Designing a minibinder against a Thermomonosporaceae anti-sigma factor antagonist

The starting design is a 64-residue minibinder whose three helices lie against a largely helical face of its target, an anti-sigma factor antagonist from Thermomonosporaceae.

Target sequence: MAECAVTGRAVAGRAVIVLAGELGVDTVQHAEQRMRALRREHGEHVVLDLSGLRFLDSAGLSLLLRFYLAAEGRGGSAVLAGPLSGEVLYVLQVTHVDRRLPVHPTLDDALAAPPPPGGGTGVPPSG

Starting binder: DDDDEDIEEYAKRNPDDAEPIALLRFLRFLKKLTKKLKKSGFSRKEIRKIELKLYKKVIEALDA

Backbone model:
Amino acid sequence: MAECAVTGRAVAGRAVIVLAGELGVDTVQHAEQRMRALRREHGEHVVLDLSGLRFLDSAGLSLLLRFYLAAEGRGGSAVLAGPLSGEVLYVLQVTHVDRRLPVHPTLDDALAAPPPPGGGTGVPPSG
Amino acid sequence: DDDDEDIEEYAKRNPDDAEPIALLRFLRFLKKLTKKLKKSGFSRKEIRKIELKLYKKVIEALDA
């Protein structure tokens, strides 16, 4: 049975969203709803922690790329954090998603780097 | 449905960003194919091999 645990928290002005388990055709709808809610709750500059992810298919790839592009369009950002399994890393490399979506070796590395410059600020505008 | 609107909305706002738009449309097709193959009894390993072959052929055609 395919499951994807999606949790989130705010860390130093970033939304850290953890995806663990399997992100694919059977889990992507629930994962997407959770990811959008957590971004709204915790911030527009997102780190997607994939260190617990063990499976990723074309539906999951689509979600990651769409989420990234939406974040840029909202003036925010999204990056990925590993360590990635070899299988997940291979899928990101062969599809070239890793060329558009920044991938950091660890969550600590992702949090140490400033958000990508798409939005221009480290603080979301007040509503 | 929601995927279709997100992709097409992004394409309207970013018409010059052709590569991610093309990739997203292709991944949408692969997602539909994945659902069909699962219903036909293919394992997820078999489906992954099929999808990766299709993706590699598309990338080779674009990069050639």
């Amino acid at each position: 049975m395919a499951e994807c645990a999606v949790t989130g928290r705010a860390v130093a002005g970033r939304a850290v969203i953890v995806l663990a388990g399997e992100l694919g055709v059977d889990t992507v709808q629930h994962a997407e709803q959770r990811m959008r809610a957590l971004r709204r709750e915790h911030g527009e500059h997102v780190v997607l922690d994939l260190s617990g992810l063990r499976f990723l298919d074309s539906a999951g790839l689509s979600l990651l790329l769409r989420f990234y592009l939406a974040a840029e369009g909202r003036g925010g950002s999204a990056v990925l954090a590993g360590p990635l399994s070899g299988e997940v890393l291979y899928v990101l490399q062969v599809t070239h998603v890793d060329r558009r979506l920044p991938v950091h070796p660890t969550l600590d590395d992702a949090l140490a780097a400033p958000p990508p410059p798409g939005g221009g600020t480290g603080v979301p505008p007040s509503g | 449905d929601d995927d279709d609107e997100d992709i097409e909305e992004y394409a309207k706002r970013n018409p010059d960003d052709a590569e991610p738009i093309a990739l997203l449309r292709f991944l949408r097709f692969l997602k539909k194919l994945t659902k069909k193959l699962k219903k036909s009894g293919f394992s997820r390993k078999e489906i992954r091999k099929i999808e990766l072959k299709l993706y590699k052929k598309v990338i080779e055609a674009l990069d050639a």

Binder helix 1 brings acidic side chains to target Arg36 and Arg66. Helix 2 lays a row of leucines along the target helix that carries Ser58, Leu61 and Leu65. Helix 3 sets its arginines by target Glu22 and Glu87, and its tyrosine against target Val94 and Thr95.

Every structure and binding outcome here comes from computation rather than experiment. Each variant makes swaps in the working design, the best binder so far, and replaces it only if predicted to bind better.

1. Problem: Should I expect L23G to boost binding? Solution: No, expect a decline. Binder Leu23, in helix 2, rests against target Leu65, and glycine has no side chain to keep that contact. The lost hydrophobic packing probably matters, and glycine may also loosen the helix.

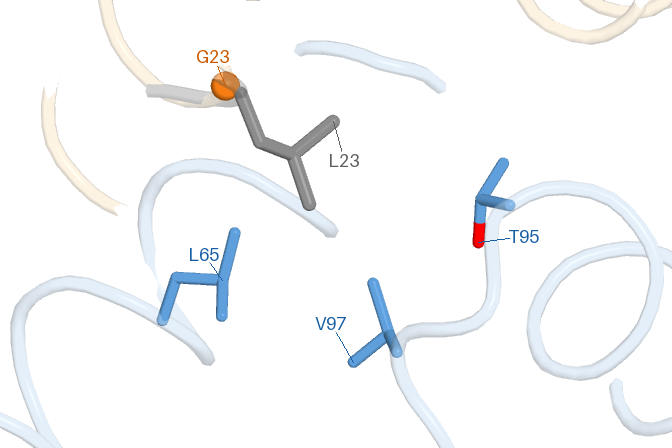
L23G is shown near target Leu65, Thr95 and Val97, with the old side chain gray, the new residue orange and target residues blue. Throughout, dashed lines are the polar contacts of just the one model drawn; the text counts only contacts that most of the models share.

2. Problem: I'm worried Y10R/F26S might harm binding. Should I be? Solution: Yes, binding is predicted to worsen. Binder Tyr10, in helix 1, leans on target Leu69, whereas arginine finds no lasting partner. Binder position 26 has no steady target contact either way, though serine could affect the fold. Neither swap can be blamed alone.

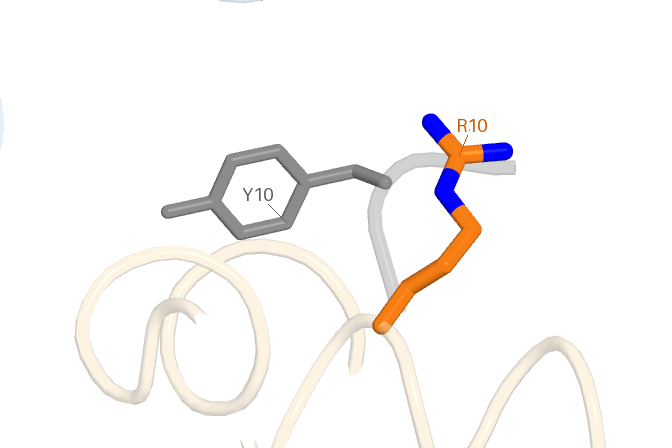
Y10R is shown with the old binder overlaid on the new pose and no target residue near enough to draw.

3. Problem: Does Y10W/L52N cost us anything in binding? Solution: Yes, a loss is predicted. Binder Trp10 keeps target Leu69 and adds Ala70, while Asn52 in helix 3 still meets target Tyr90. A polar amide may suit that aromatic ring less well than leucine does, but the two swaps are not separated here.

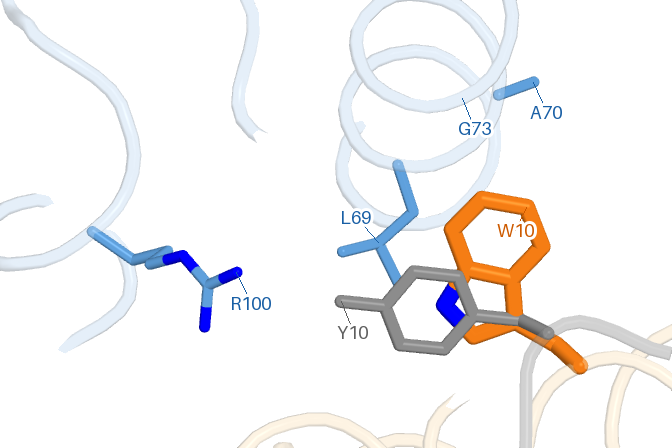
Y10W is shown with target Leu69, Ala70, Gly73 and Arg100.

4. Problem: Should I expect Y55R to strengthen binding? Solution: No, expect a steep decline. Binder Tyr55 sits against target Val94 and Thr95, whereas arginine only grazes Thr95 and nearby residues. Binder Arg48 also loses its hydrogen bond to the backbone of target Leu56. This largely nonpolar patch seems to prefer a ring to a flexible, charged chain.

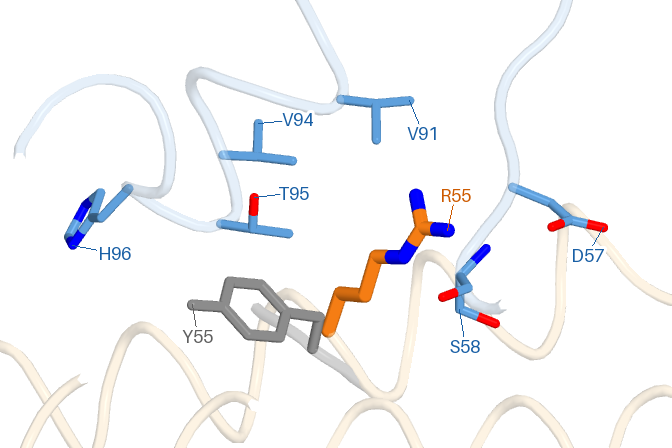
Y55R is shown with target Asp57, Ser58, Val91, Val94, Thr95 and His96.

5. Problem: Should I worry that R48T might hurt binding? Solution: Yes, modelled binding weakens. From helix 3, binder Arg48 forms a salt bridge with target Glu87 and a hydrogen bond to the backbone of target Leu56. Threonine merely brushes target Phe55, apparently lacking the reach and charge for either job.

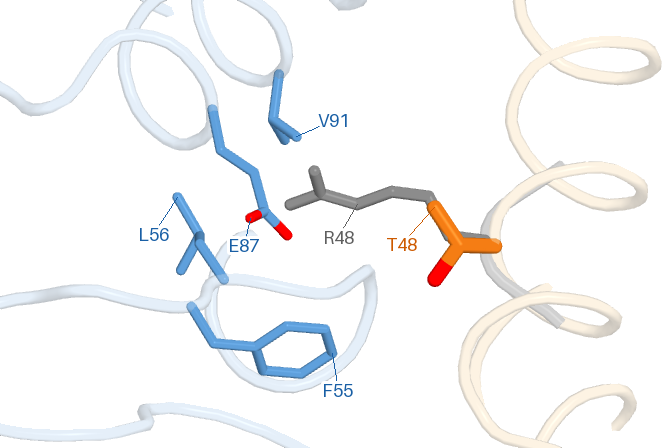
R48T is shown with target Phe55, Leu56, Glu87 and Val91.

6. Problem: Does D3E/L24V cost any binding? Solution: No, predicted binding holds about level. Binder Glu3 retains the salt bridge to target Arg66, and binder Val24 still lies against target Leu65 and Arg66. Both swaps preserve the side chain's character, which may explain the tolerance. Neither is carried forward.

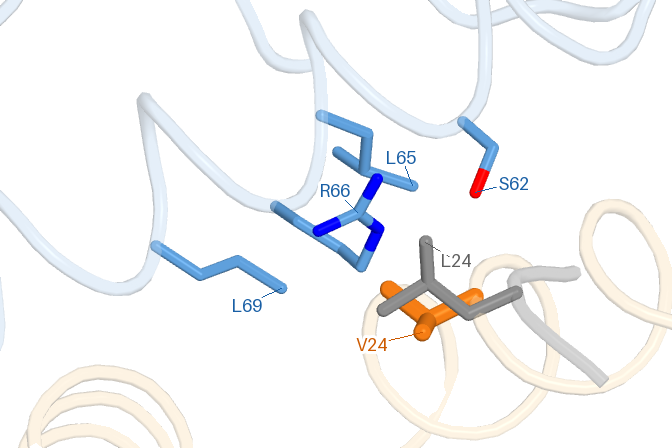
L24V is shown with target Ser62, Leu65, Arg66 and Leu69.

7. Problem: Should I expect P20Y to improve binding? Solution: No, expect it to fall. Binder Pro20, early in helix 2, only skims target Leu65, Leu69 and Arg100, while tyrosine settles against Leu65 and Arg100. The fuller contact does not explain the decline; perhaps proline helps shape the start of the helix.

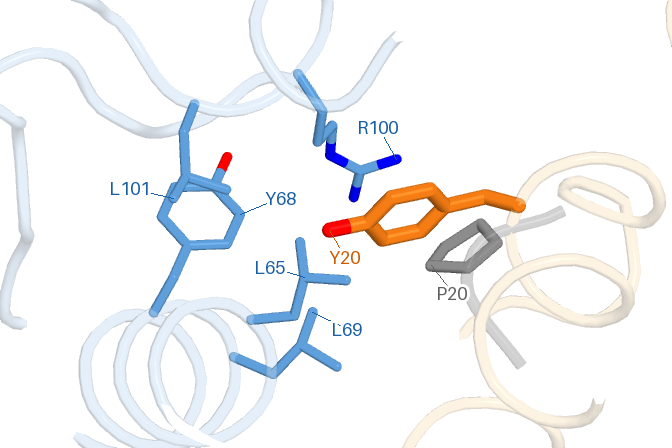
P20Y is shown with target Leu65, Tyr68, Leu69, Arg100 and Leu101.

8. Problem: I'm worried E19K might harm binding. Should I be? Solution: No, it is predicted to enhance it. Neither side chain at this helix 2 position holds on to the target. Elsewhere, binder Arg48 and Glu51 gain hydrogen bonds to the backbones of target Glu87 and Ser58, respectively, so the charge reversal may act indirectly. E19K joins the working design.

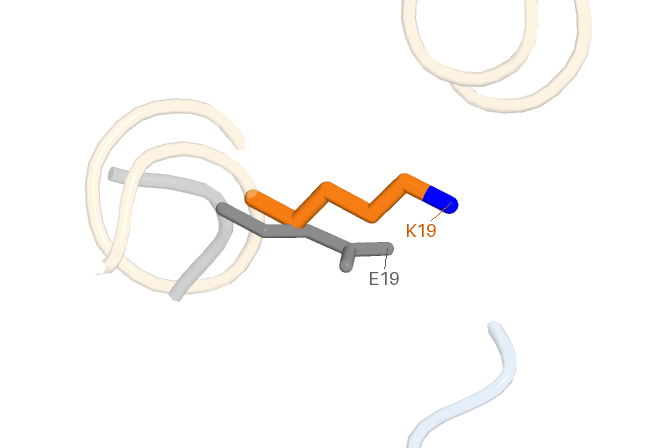
E19K is shown with no target residue close enough to draw.

9. Problem: Does Y10W/R28E cost us any binding? Solution: No, a gain is predicted. Binder Trp10 gives up the hydrogen bond that tyrosine makes to target Arg100 in the working design, but spreads its larger ring over target Leu69 and Glu72. In helix 2, binder Glu28 hydrogen-bonds to target Ser62, where arginine has no regular partner. Both swaps are kept, though neither earns sole credit, and Y10W also appears in the poorer variant 3.

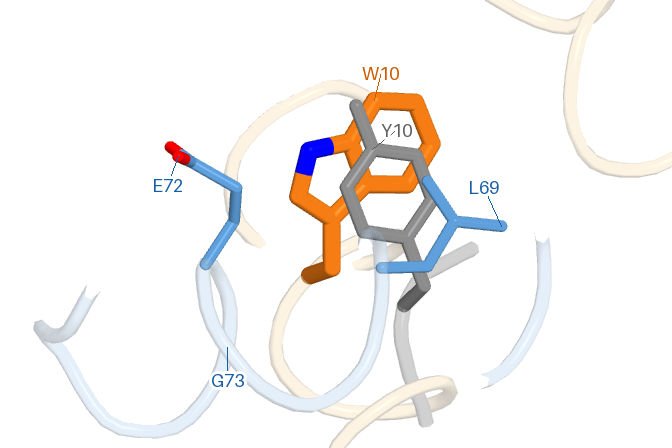
Y10W is shown with target Leu69, Glu72 and Gly73, the old binder overlaid on the new pose.

10. Problem: Should I expect E9N/P20E to boost binding? Solution: No, a decline is predicted. Binder position 9 only grazes target Gly73 either way. Binder Glu20 keeps proline's current contacts with target Leu69 and Arg100 and adds a salt bridge to Arg100, but binder Asp17 loses its own bridge to that arginine. The new pairing may simply displace the old, and either swap could cause the decline.

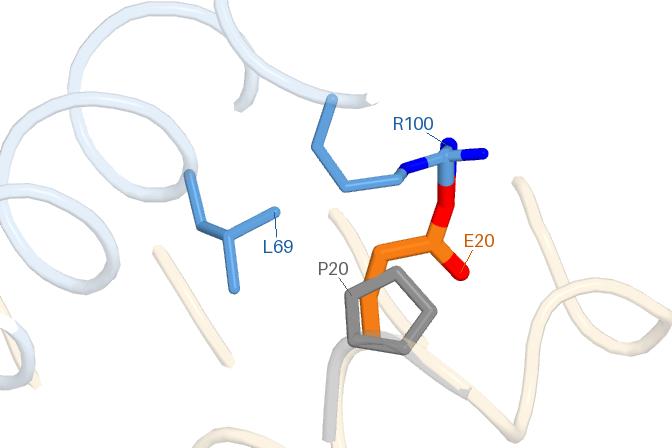
P20E is shown with target Leu69 and Arg100.

11. Problem: Should I worry that R44Y/R48E might hurt binding? Solution: Yes, predicted binding drops sharply. Binder Tyr44 keeps target Phe55, reaches Val25 and hydrogen-bonds to Asp26, but forfeits the salt bridge to target Glu22. Binder Glu48 loses the links to target Glu87 and the Leu56 backbone. Removing positive charge beside these acidic residues is a plausible cause, though each swap's share is unknown.

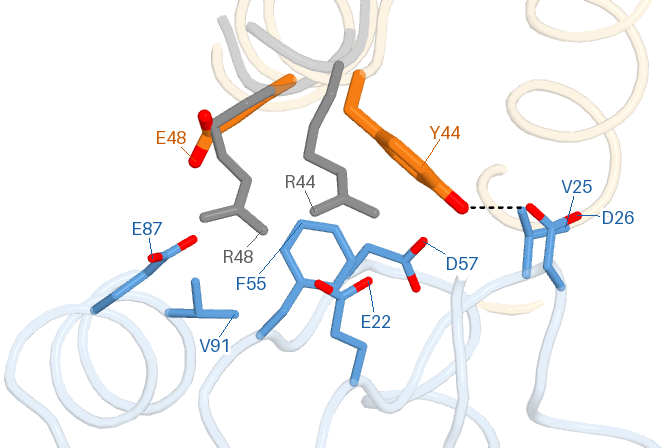
R44Y/R48E is shown with target residues including Glu22, Val25, Asp26, Phe55 and Glu87.

12. Problem: Does I7W cost anything in binding? Solution: Yes, the computed loss is large. In the working design, binder Ile7 of helix 1 nestles against target Arg66, Leu69 and Ala70. Tryptophan manages only a glancing touch on Arg66, suggesting that it is too bulky for the space.

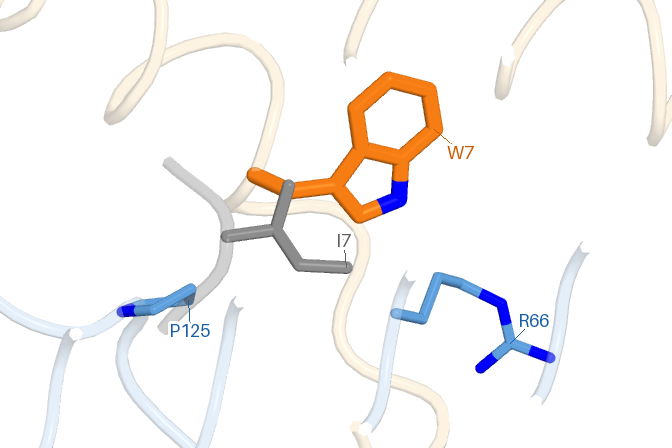
I7W is shown with target Arg66 and Pro125, the old binder overlaid on the new pose.

13. Problem: Should I expect L30K to strengthen binding? Solution: No, expect a large decline. Binder Leu30, in helix 2, rests on target Ser58, and lysine keeps that contact while adding a hydrogen bond. Yet the binder shifts, and its Asp4 and Asp17 lose their salt bridges to target Arg66 and Arg100. A charged group may be hard to accommodate here.

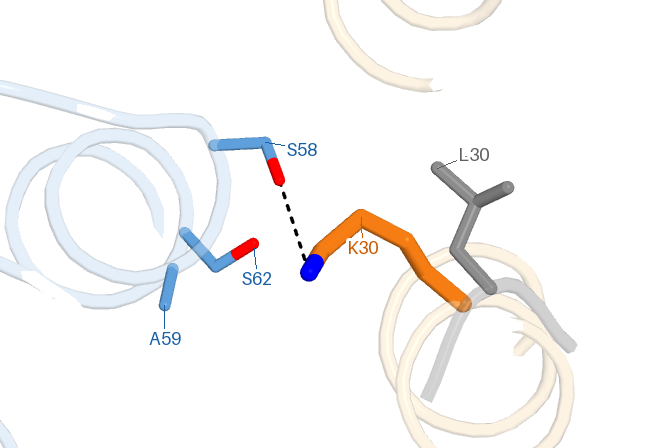
L30K is shown with target Ser58, Ala59 and Ser62, the old binder overlaid on the new pose.

14. Problem: I'm worried I7Y/L30H might harm binding. Should I be? Solution: Yes, binding is predicted to be far worse. The binder cannot be placed reliably, so what becomes of the Ile7 contacts with target Arg66, Leu69 and Ala70, or the Leu30 contact with target Ser58, is unknown. The result fits a preference for aliphatic side chains at both binder positions, without isolating either.

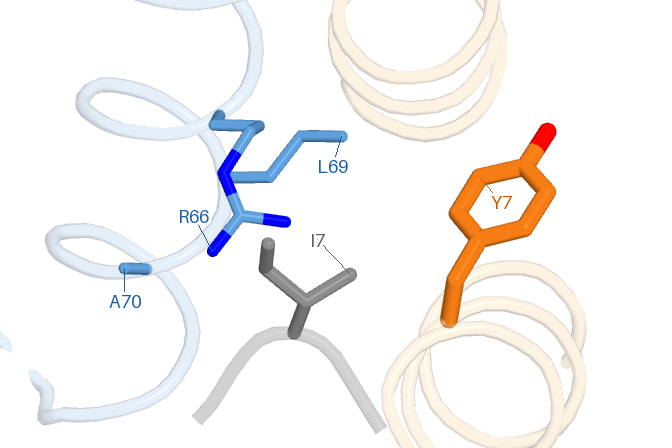
I7Y is shown with target Arg66, Leu69 and Ala70, the variant overlaid on the earlier design's pose.

15. Problem: Does Y55D cost us any binding? Solution: Yes, modelled binding falls. Binder Tyr55 now touches target Ser58, Leu61, Val94 and Thr95 and hydrogen-bonds to the Ser58 backbone. Aspartate retains only Thr95. As with arginine in variant 4, a charged side chain seems a poor substitute for the broad ring.

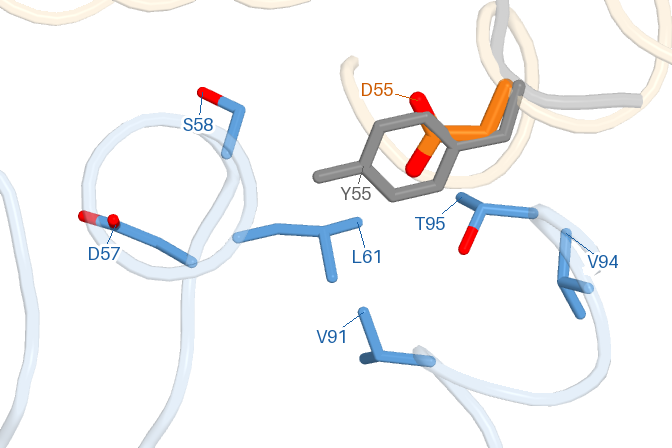
Y55D is shown with target Asp57, Ser58, Leu61, Val91, Val94 and Thr95.

16. Problem: Should I expect R13K to improve binding? Solution: No, expect essentially no change. Binder Arg13, in helix 1, only skims target Glu72, Gly73 and Gly75, and lysine likewise brushes Glu72 and Gly73. With the charge preserved and contact so light, little seems to be at stake. The working design keeps arginine.

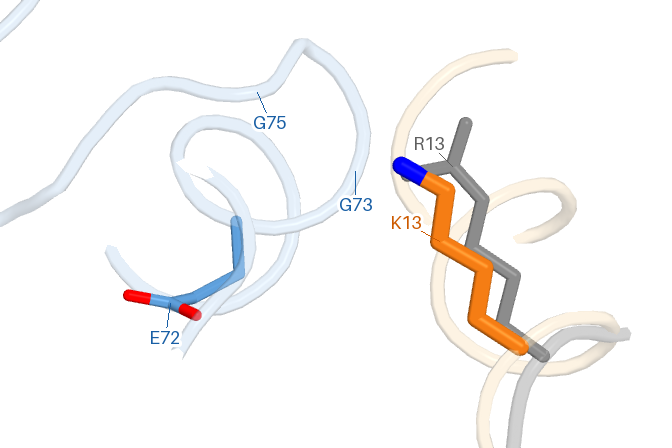
R13K is shown with target Glu72, Gly73 and Gly75.

17. Problem: Should I worry that F29E might hurt binding? Solution: No, predicted binding improves. Neither residue at this helix 2 position engages the target steadily. Binder Arg13 gains a hydrogen bond to the backbone of target Glu72, and binder Arg48 switches its backbone partner from target Leu56 to Glu87. These shifts do not clearly explain the gain. F29E joins the working design.

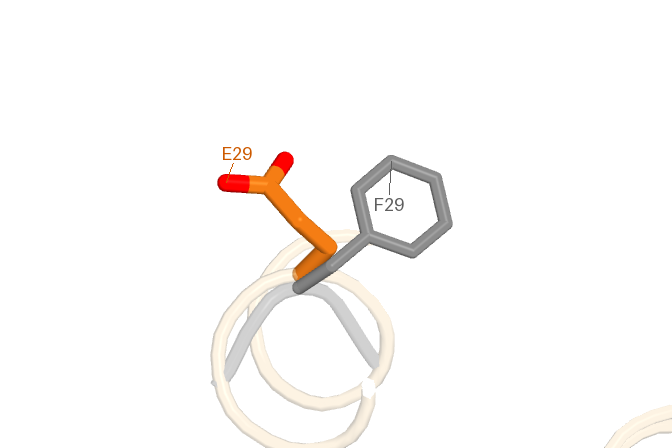
F29E is shown with no target residue near enough to draw.

18. Problem: Does D2S cost anything in binding? Solution: No, computed binding stays about the same. Binder position 2 lies in the loop before helix 1, where neither aspartate nor serine has a lasting target partner, so its charge probably matters little. The swap is not kept.

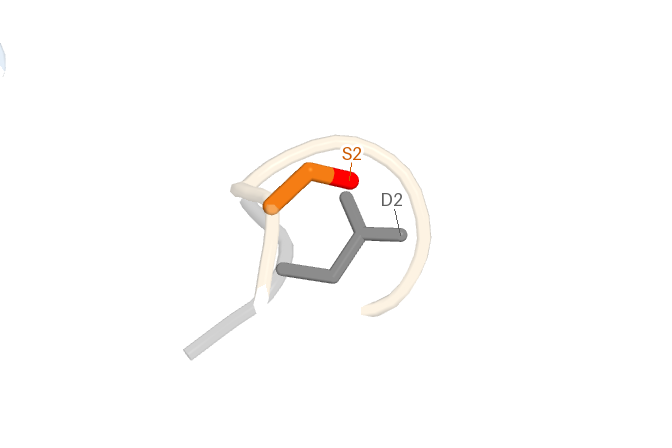
D2S is shown with no target residue close enough to draw.

The best design overall carries Y10W/E19K/R28E/F29E. It is predicted to bind far better than the starting design, and its interface is modelled with confidence.

Final binder: DDDDEDIEEWAKRNPDDAKPIALLRFLEELKKLTKKLKKSGFSRKEIRKIELKLYKKVIEALDA

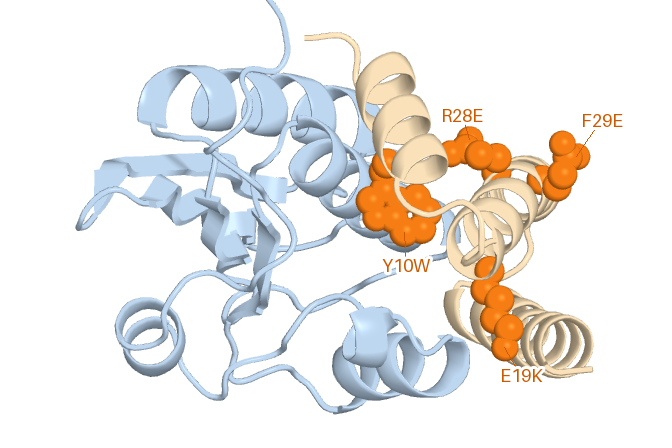
The whole final complex is shown with the target pale blue, the binder pale orange and the side chains that differ from the start as orange spheres.

Against this target, the predictions favor a nonpolar center. Aliphatic side chains at binder positions 7, 23, 24, 27 and 30 follow the target helix from Ser58 to Ala70, with valine tolerated at 24 alongside D3E. Binder Tyr55 spans target Ser58, Leu61, Val91, Val94 and Thr95, supplying both a broad ring and a hydrogen bond.

Around that center, they favor complementary charge: binder Arg44 and Arg48 toward target Glu22 and Glu87, and acidic binder residues at 3, 4, 6 and 17 toward the target's arginines. Binder Trp10, on target Leu69 and Glu72, and binder Glu28, by target Ser62, are favored as a pair. Binder Lys19 and Glu29 appear to help indirectly, so positions outside the contact surface also deserve attention.

The predictions disfavor bulky rings at binder position 7, glycine at 23, lysine at 30, either charge at 55, and the tested variants that replace Pro20 or Arg48. An added contact is not enough on its own, since several variants gain one and still fare worse.